# Designing a nanobody against KNR4

The target is the cell wall assembly/cell proliferation coordinating protein KNR4 from Rubinisphaera brasiliensis.

Target sequence: MELLPRINEYWKSEGLELNPPATSAEIDEFATRHGLALPEDFRAFYEYCDGSVGMDEALNEFWPLSEIDTVPAKLSDFCGIPDYSAISRHLPDARNYFVFADHSIWACVYAIRLTQDGNAGNPVIVINNGRSYDTVADSFTGFWNKYLAMSGEIFL

Starting nanobody, numbered sequentially along the chain: QVQLQESGGGLVQAGSSLRLACAATGSTSNIEARGWYRQAPGKQRGMVAIISRKGRSNYADSVKGRFTISRDNAKNTVYLQMNSLKPEDTATYYCHAGVRRGPYSPGNYDHYWGQGTQVTVSS

A model of the two together, with the target as the first chain:
């Protein structure tokens, strides 16, 4: 079974619904607004669904495109718990990492590297503090494969 | 606006149990999850347990099997049952509520915290 239908089947088993697909215009506007060359797997996901409606049983929530933005934009003013506000000083090229999901209501967040020219890959990282990050996958596809293999329990 | 008040902390011997309670007042209809976090001296505040609107819970590995989060929706109160307490559980325990910003903003939450309640576990 192809990856996107597998995510859908998993989410159905978790009682989690898909947001309706993002339109091509919405995806193009996201790419243009940020000056990005979107990888095909990222675009294909949002063409399939615009994130999740609510949280899965492992407490992950997957954000619609309208809520996705850079690490500085989402985290620099976040003075809650964890305190993410210093993370941009410890993440090289922080403006190229886009937060697309959270676990346990921002106990950690996941971000993917997206760039203007598509070079240097699109790793996915996890951030759970203002000082460090960890790479959890080398691509958006890799993140979703890990997500399904771990039954949503990616949080380290 | 949500206000949270913890209760139930104290000084206990290792192996004992405690039950923390956190009452929520104010605009509680948009709370997506409630939880407990703790902070020991010199450490960052860390997640202990969280329970979602649908009643699903998640726990830090260090407390799995010993702590149970539960809720009473009629009282707008969440509880943390802490069994088999260890000296390393000594911390200030804070209750937490994640409130969705607006009805259509998944992934955007306001975070509300109680003042904290001290739990001290002596050996």
């Amino acid at each position: 079974m192809e990856l996107l239908p597998r995510i859908n089947e998993y989410w159905k088993s978790e009682g989690l619904e898909l947001n309706p697909p993002a339109t091509s215009a919405e995806i193009d506007e996201f790419a243009t607004r940020h000056g990005l060359a979107l990888p095909e797997d990222f675009r294909a996901f949002y063409e399939y669904c615009d994130g999740s409606v609510g949280m899965d049983e492992a407490l992950n929530e997957f954000w619609p495109l309208s809520e996705i933005d850079t690490v500085p934009a989402k985290l620099s003013d976040f003075c809650g718990i964890p305190d993410y506000s210093a993370i941009s000083r410890h993440l090289p090229d922080a403006r190229n990492y886009f937060v697309f999901a959270d676990h346990s209501i921002w106990a950690c967040v996941y971000a993917i590297r997206l760039t203007q020219d598509g070079n240097a890959g699109n790793p996915v990282i996890v951030i759970n503090n203002g000082r460090s990050y960890d790479t959890v996958a080398d691509s958006f596809t890799g993140f979703w494969n890990k997500y399904l293999a771990m039954s949503g329990e990616i949080f380290l | 606006q949500v206000q949270l008040q913890e209760s139930g902390g104290g000084l206990v011997q290792a192996g004992s149990s405690l039950r923390l309670a956190c009452a929520a007042t104010g605009s509680t209809s948009n709370i997506e999850a409630r939880g407990w976090y703790r902070q020991a001296p010199g450490k960052q505040r860390g997640m202990v347990a969280i329970i979602s609107r649908k009643g699903r819970s998640n726990y830090a590995d260090s407390v799995k099997g010993r702590f149970t989060i539960s809720r009473d929706n009629a009282k707008n109160t969440v509880y943390l049952q802490m069994n088999s307490l260890k000296p390393e559980d000594t911390a200030t325990y804070y209750c937490h509520a994640g409130v969705r910003r607006g009805p259509y903003s998944p992934g955007n939450y306001d975070h509300y915290w109680g003042q904290g309640t001290q739990v001290t576990v002596s050996s």

All structures and effects described here are model predictions, and none has been tested by experiment.

1. G98M is computed to be unfavorable. In the starting binder, G98 of CDR3 only grazes target I105, and with methionine there the complex cannot be modelled with confidence. The site may lack room for a long side chain. The starting design remains the template, the design on which the next mutation is made.

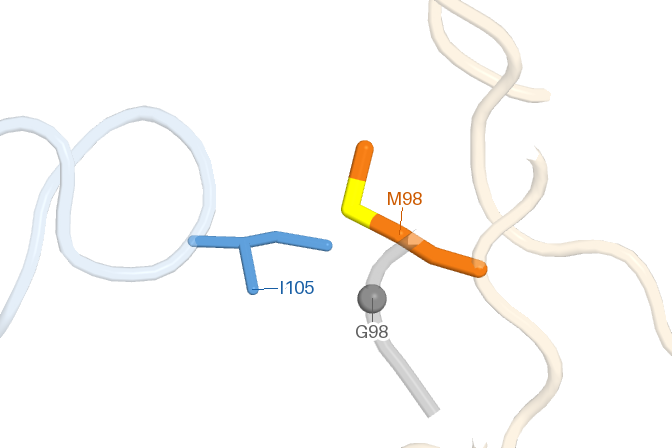
G98M near target I105, with the old side chain in gray, the new one in orange and target residues in blue. Each close-up shows one of several predicted models, with close polar atoms joined by dashes; the text follows the consensus of the predictions, so the two can differ.

2. H111F has a positive predicted effect. The CDR3 histidine rests against target F78 and I105; phenylalanine keeps these contacts and also reaches W106. A nonpolar ring probably suits this hydrophobic cluster of loop residues better than a polar imidazole. F111 joins the template.

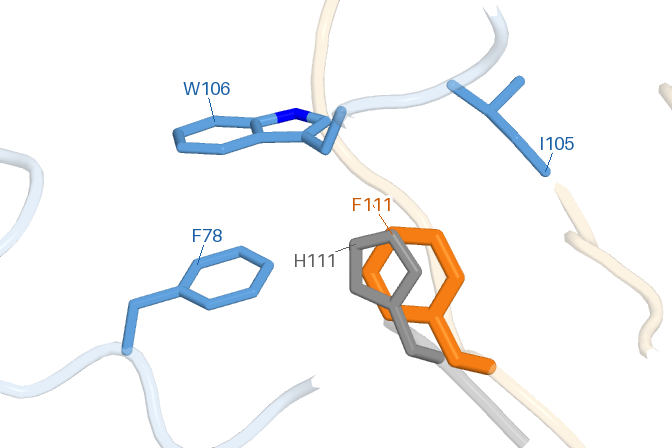
H111F with target F78, I105 and W106.

3. With A33L, predicted binding is weaker. The CDR1 alanine sits against target I105, and leucine extends to S104 as well. Binder Y104 gains contact with target G54, but binder N58, G107 and Y109 lose contacts with target L59, E61 and W106, respectively. The added bulk seems to disturb the fit elsewhere, and alanine stays.

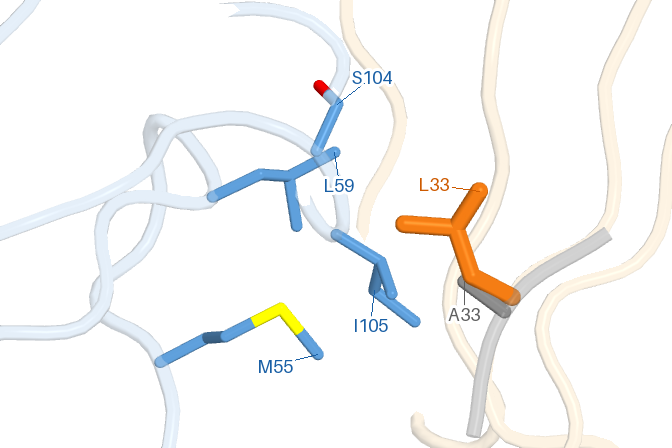
A33L with target M55, L59, S104 and I105.

4. R56Y+F111E is inferior by the score and is dropped. In CDR2, tyrosine still lies against target E57 but cannot form the arginine's salt bridge. Glutamate at 111 gives up the ring's packing on target F78, I105 and W106, and the G107 backbone loses its hydrogen bond to target E61. A charge in the hydrophobic cluster is a plausible cost, though the mutations are not separated.

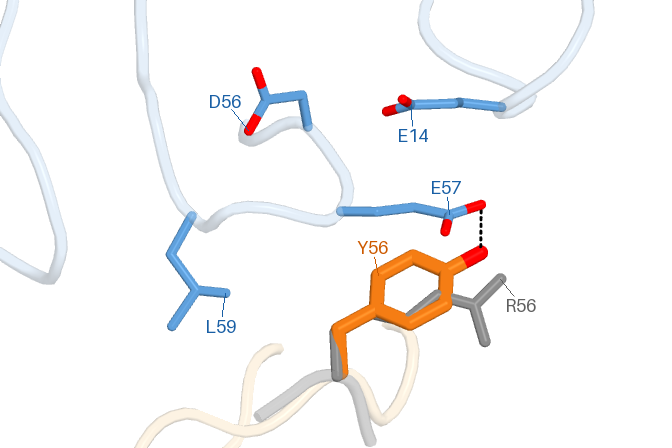
R56Y with target D56, E57 and L59.

5. The predicted effect of E32K+S52T is strongly negative. In the template, E32 of CDR1 just brushes target M55, and S52 of CDR2 brushes L59. The variant yields no reliable binding mode, and such marginal contacts do not explain why. Neither mutation is kept.

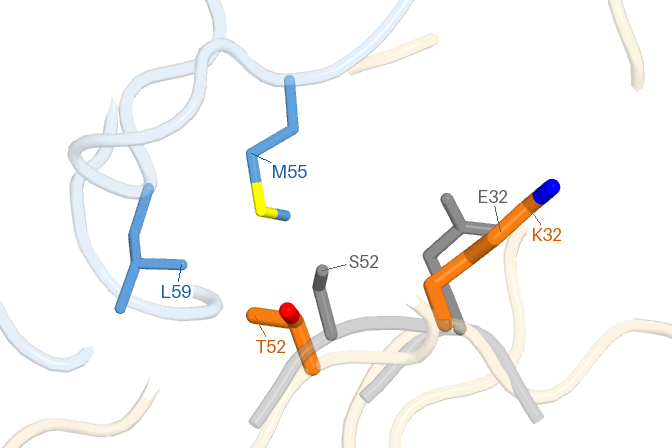
S52T and E32K with target M55 and L59.

6. S52N+P106S is computed to be favorable. Asparagine turns the glancing contact with target L59 into real packing. In CDR3, serine trades the proline's contact with target P64 for W63, stays against E61 and adds a hydrogen bond to the backbone of target S52, which proline cannot donate. Binder N108 also settles against target E67. Either mutation could be responsible, and both enter the template.

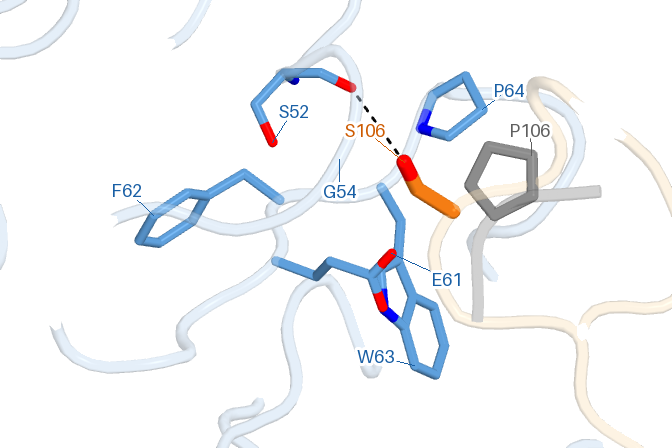
P106S with target S52, E61, W63 and P64.

7. Predicted binding is much weaker with R56I+G98N+Y109V, which is discarded. No dependable structure emerges. The mutations remove the salt bridge to target E57, add a side chain beside target I105, and replace a CDR3 tyrosine that hydrogen-bonds to target E61 while covering I105 and W106. Valine is too short and nonpolar to do both jobs, but round 1 makes position 98 a suspect too.

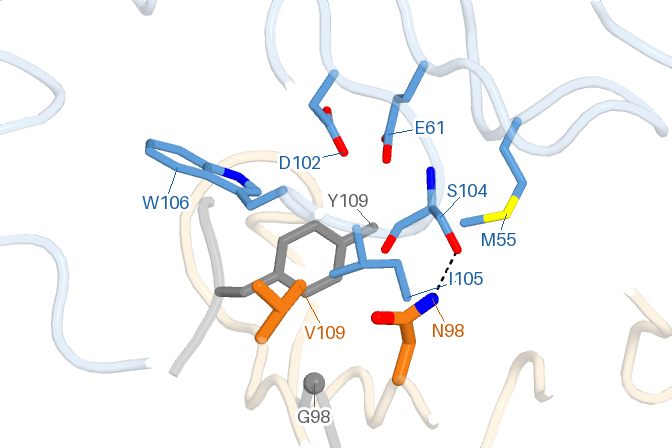
Y109V and G98N with target E61, I105 and W106.

8. R56G is superior by the score and is adopted. Glycine gives up the packing and salt bridge with target E57, only skimming E57 and L59, and binder N108 stops packing against target E67. The contacts do not explain the gain; glycine may let CDR2 take a more comfortable backbone conformation. The loss of this salt bridge is now a poor explanation for rounds 4 and 7.

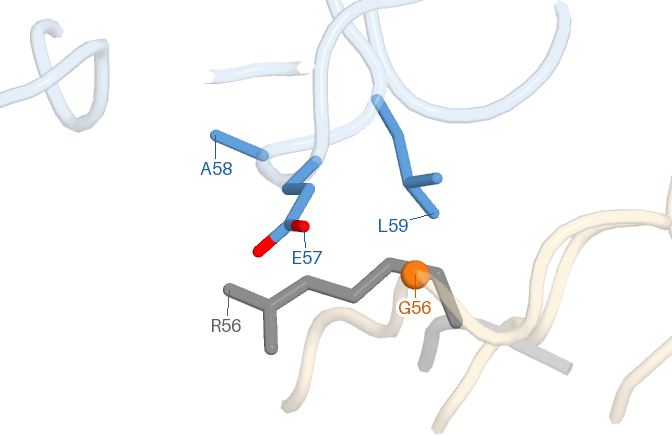
R56G with target E57, A58 and L59.

9. For N30G+R34M+N58T, predicted binding is stronger. The two CDR1 positions make no lasting target contact before or after. In CDR2, threonine keeps the asparagine's contact with target L59 and hydrogen bond to S104, swaps a hydrogen bond to H103 for packing, and adds A58. Its methyl and hydroxyl plausibly suit this mixed surface. Binder S57 gains a backbone-to-backbone hydrogen bond with target E57, and binder S106 moves from target W63 to P64. All three mutations are carried forward, with their individual shares unknown.

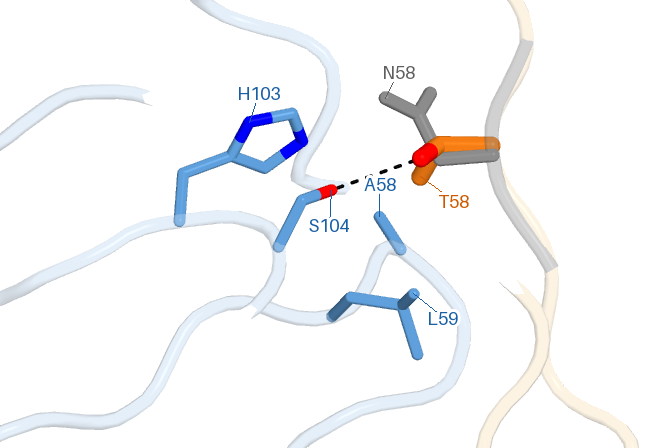
N58T with target A58, L59, H103 and S104.

10. E32V+A33Y is computed to be highly unfavorable, leaving the template as it is. These CDR1 positions lie by target M55 and I105, and the variant has no trustworthy modelled pose. Given round 3, crowding by the tyrosine is a reasonable guess, although valine may contribute.

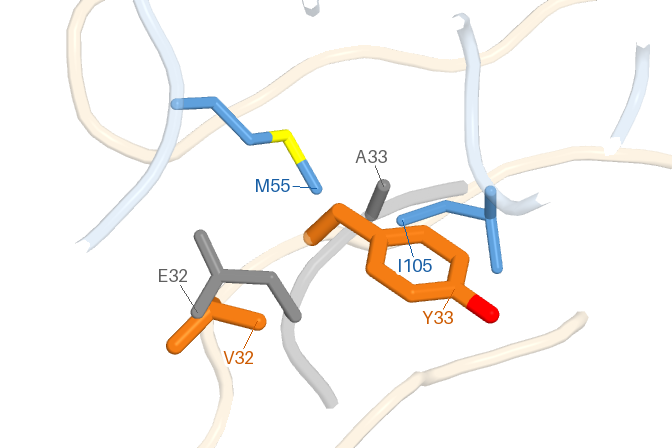
A33Y and E32V with target M55 and I105.

11. S57T+S106N is about level by the score and is not adopted. Threonine loses the backbone hydrogen bond to target E57, while asparagine keeps target P64 and reaches the helix residue E67. Binder S105 gains contacts with target V53, G54 and E61, but binder G107 loses its bond to E61. Gains and losses appear to cancel.

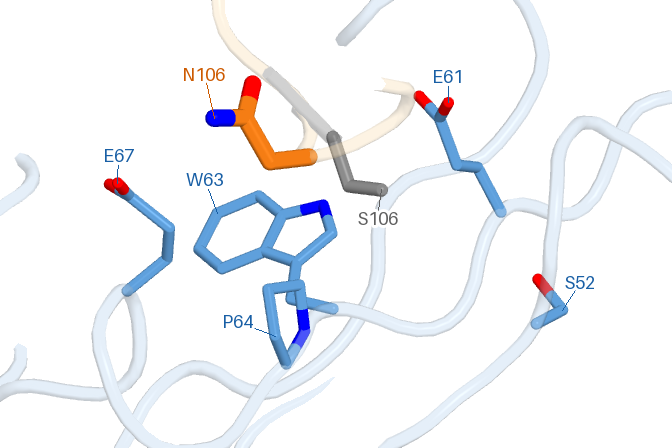
S106N with target E61, W63, P64 and E67.

12. The predicted effect of R53S is neutral. Neither side chain at this CDR2 position touches the target consistently, which probably explains the indifference. The template keeps arginine.

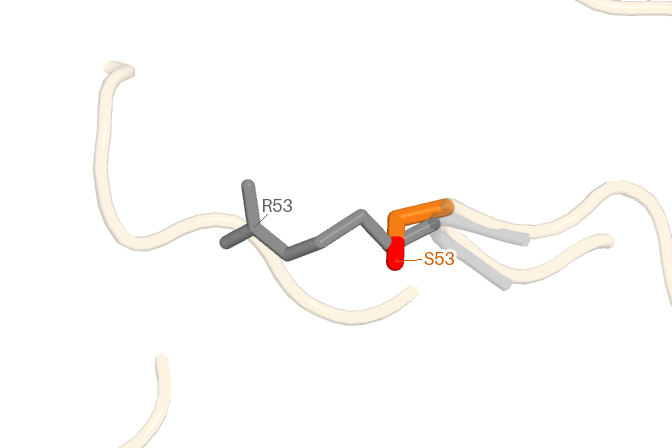
R53S, with no target residue close enough to be drawn.

13. R100V leaves predicted binding essentially unchanged and is set aside. The CDR3 arginine forms a salt bridge with E61 on a target strand. Valine makes no persistent contact, and the G107 backbone bond to E61 also disappears. The ion pair seems to add little, perhaps because its charges are almost as well satisfied by water.

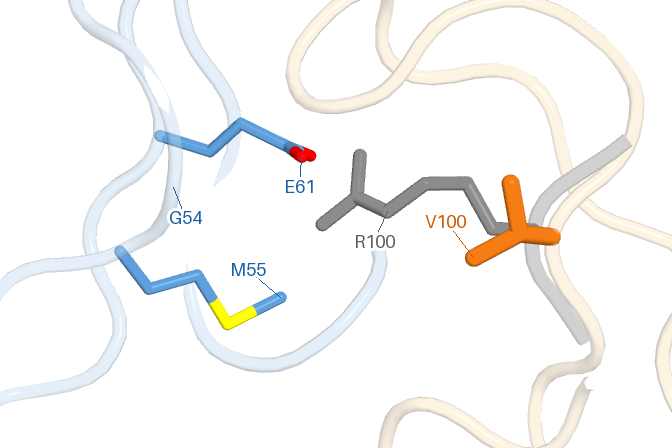
R100V with target G54, M55 and E61.

14. I50L is computed to be neutral, so isoleucine stays. This CDR2 residue lies against target L59 and S104, whereas leucine retains only S104. Binder T58 also loses L59, while binder N52 gains a hydrogen bond to the backbone of target D56. The site appears to accept either aliphatic shape.

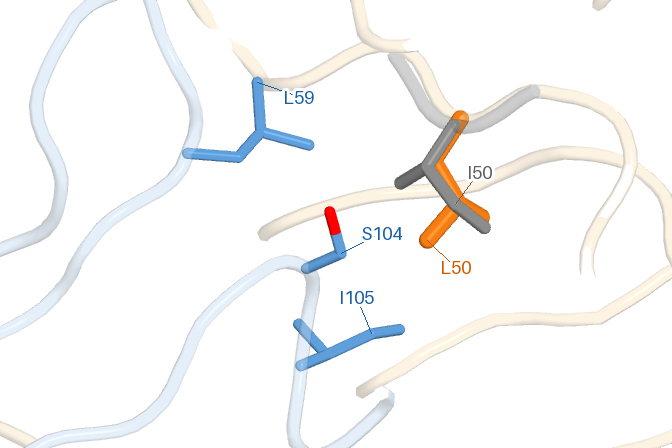
I50L with target L59, S104 and I105.

15. N52F+G56S+S57T is far inferior by the score and is not kept. Phenylalanine spreads from target L59 to M55, S104 and I105. Serine remains as peripheral as glycine, and threonine loses the backbone bond to target E57. Despite new contacts elsewhere, binder A33 comes off target I105, and binder I50 off L59 and S104. The ring may be displacing well-placed neighbors, though it is not tested alone.

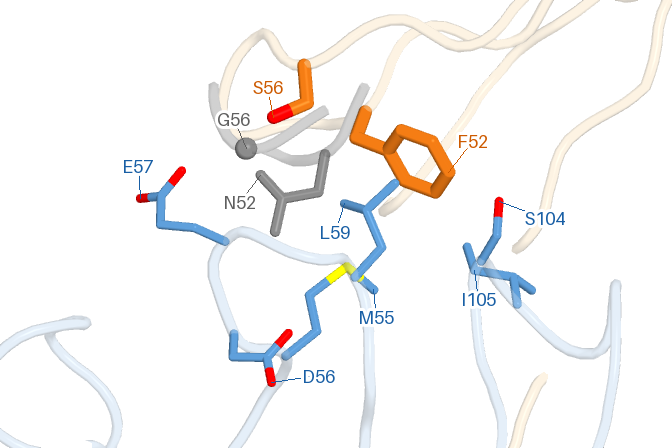
N52F and G56S with target M55, E57, L59, S104 and I105.

16. S57T+S106L+G107L has a large negative predicted effect and is dropped. Threonine again loses the bond to target E57, and leucine at 106 leaves target P64. Leucine at 107 meets target W63 and E67, but the glycine's backbone hydrogen bonds to E61 and W106 vanish, as does the bond from binder N108 to E67. Since S57T is tolerated in the round 11 pair, suspicion falls on the leucines, which may distort this turn of CDR3.

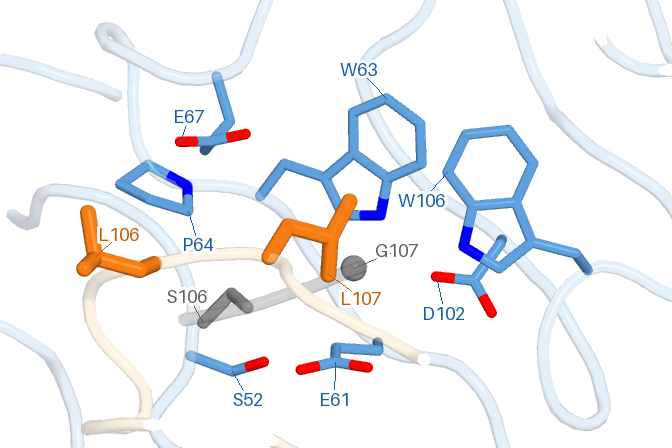
G107L and S106L with target E61, W63, P64, E67 and W106.

17. With E32Y+T58I+G107Y, predicted binding is far weaker, and the template stands. The binder shifts on the target. Y32 reaches target I105, but isoleucine retains none of the contacts of T58, and Y107 loses the glycine's backbone bonds. Framework Y37 leaves target I81, and binder H96 leaves I105. Bulk at 107 may again be disruptive, but the shift prevents assigning a single cause.

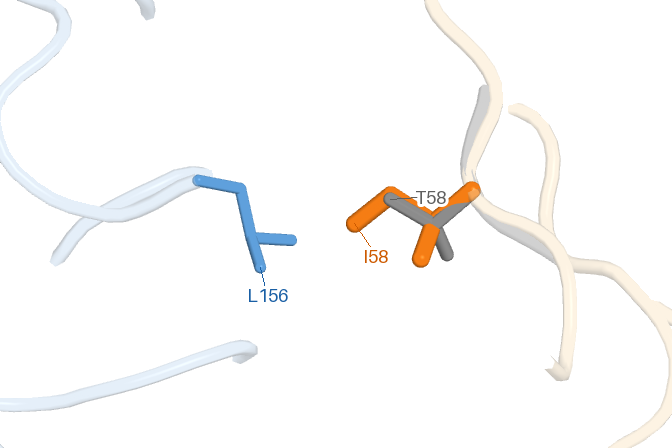
T58I near target L156, with the old binder laid onto the new pose.

18. A33P is computed to be strongly unfavorable and is not adopted. Proline keeps target I105 and adds M55, and binder I50 also reaches I105. However, binder H96 loses I105, binder S57 loses its bond to target E57, and binder S106 slips from target P64 toward W63 and S52. Proline's larger, rigid ring probably unsettles a site that alanine fits closely.

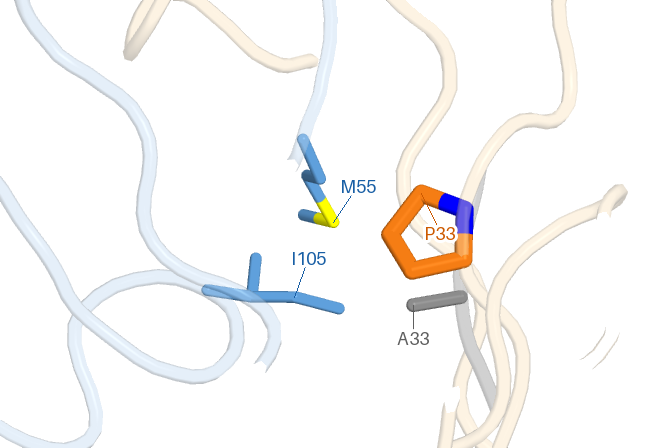
A33P with target M55 and I105.

The best design is the template from round 9, carrying N30G+R34M+S52N+R56G+N58T+P106S+H111F. It is far superior to the start by the score, and its interface is modelled with confidence.

Final nanobody: QVQLQESGGGLVQAGSSLRLACAATGSTSGIEAMGWYRQAPGKQRGMVAIINRKGGSTYADSVKGRFTISRDNAKNTVYLQMNSLKPEDTATYYCHAGVRRGPYSSGNYDFYWGQGTQVTVSS

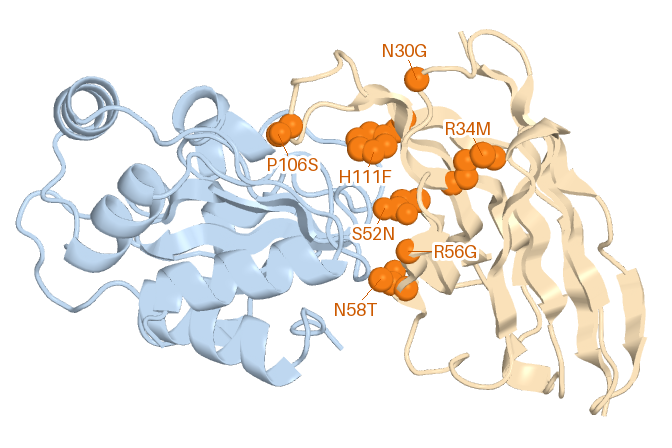
The final complex, with the target in pale blue, the binder in pale orange and side chains that differ from the start as orange spheres.

The predictions favor a binder that surrounds the target's I105–W106 loop with close-fitting, largely nonpolar side chains. Binder A33 and H96 meet I105, while the aromatic Y109 and F111 cover both residues and F111 extends to F78. Framework Y37, R45 and W113 rest on target I81, and M47 on target A107, although these positions are never varied.

Around target L59 and S104, the predictions favor an aliphatic residue at binder position 50, modest polar residues such as N52 and T58, and glycine at 56. Toward target E61, P64 and E67, they favor a small polar residue at 106 and hydrogen bonds from the G107 backbone, N108 and Y109. The salt bridges from binder positions 56 and 100 appear dispensable.

The predictions argue against replacing A33 with leucine or proline, or G98 with a long side chain. On the less certain evidence of combined mutations, they also argue against bulk at 52 or 107, a negative charge at 111, and changes to E32 or Y109. Added contacts tend not to help when the rest of the interface is pushed out of place.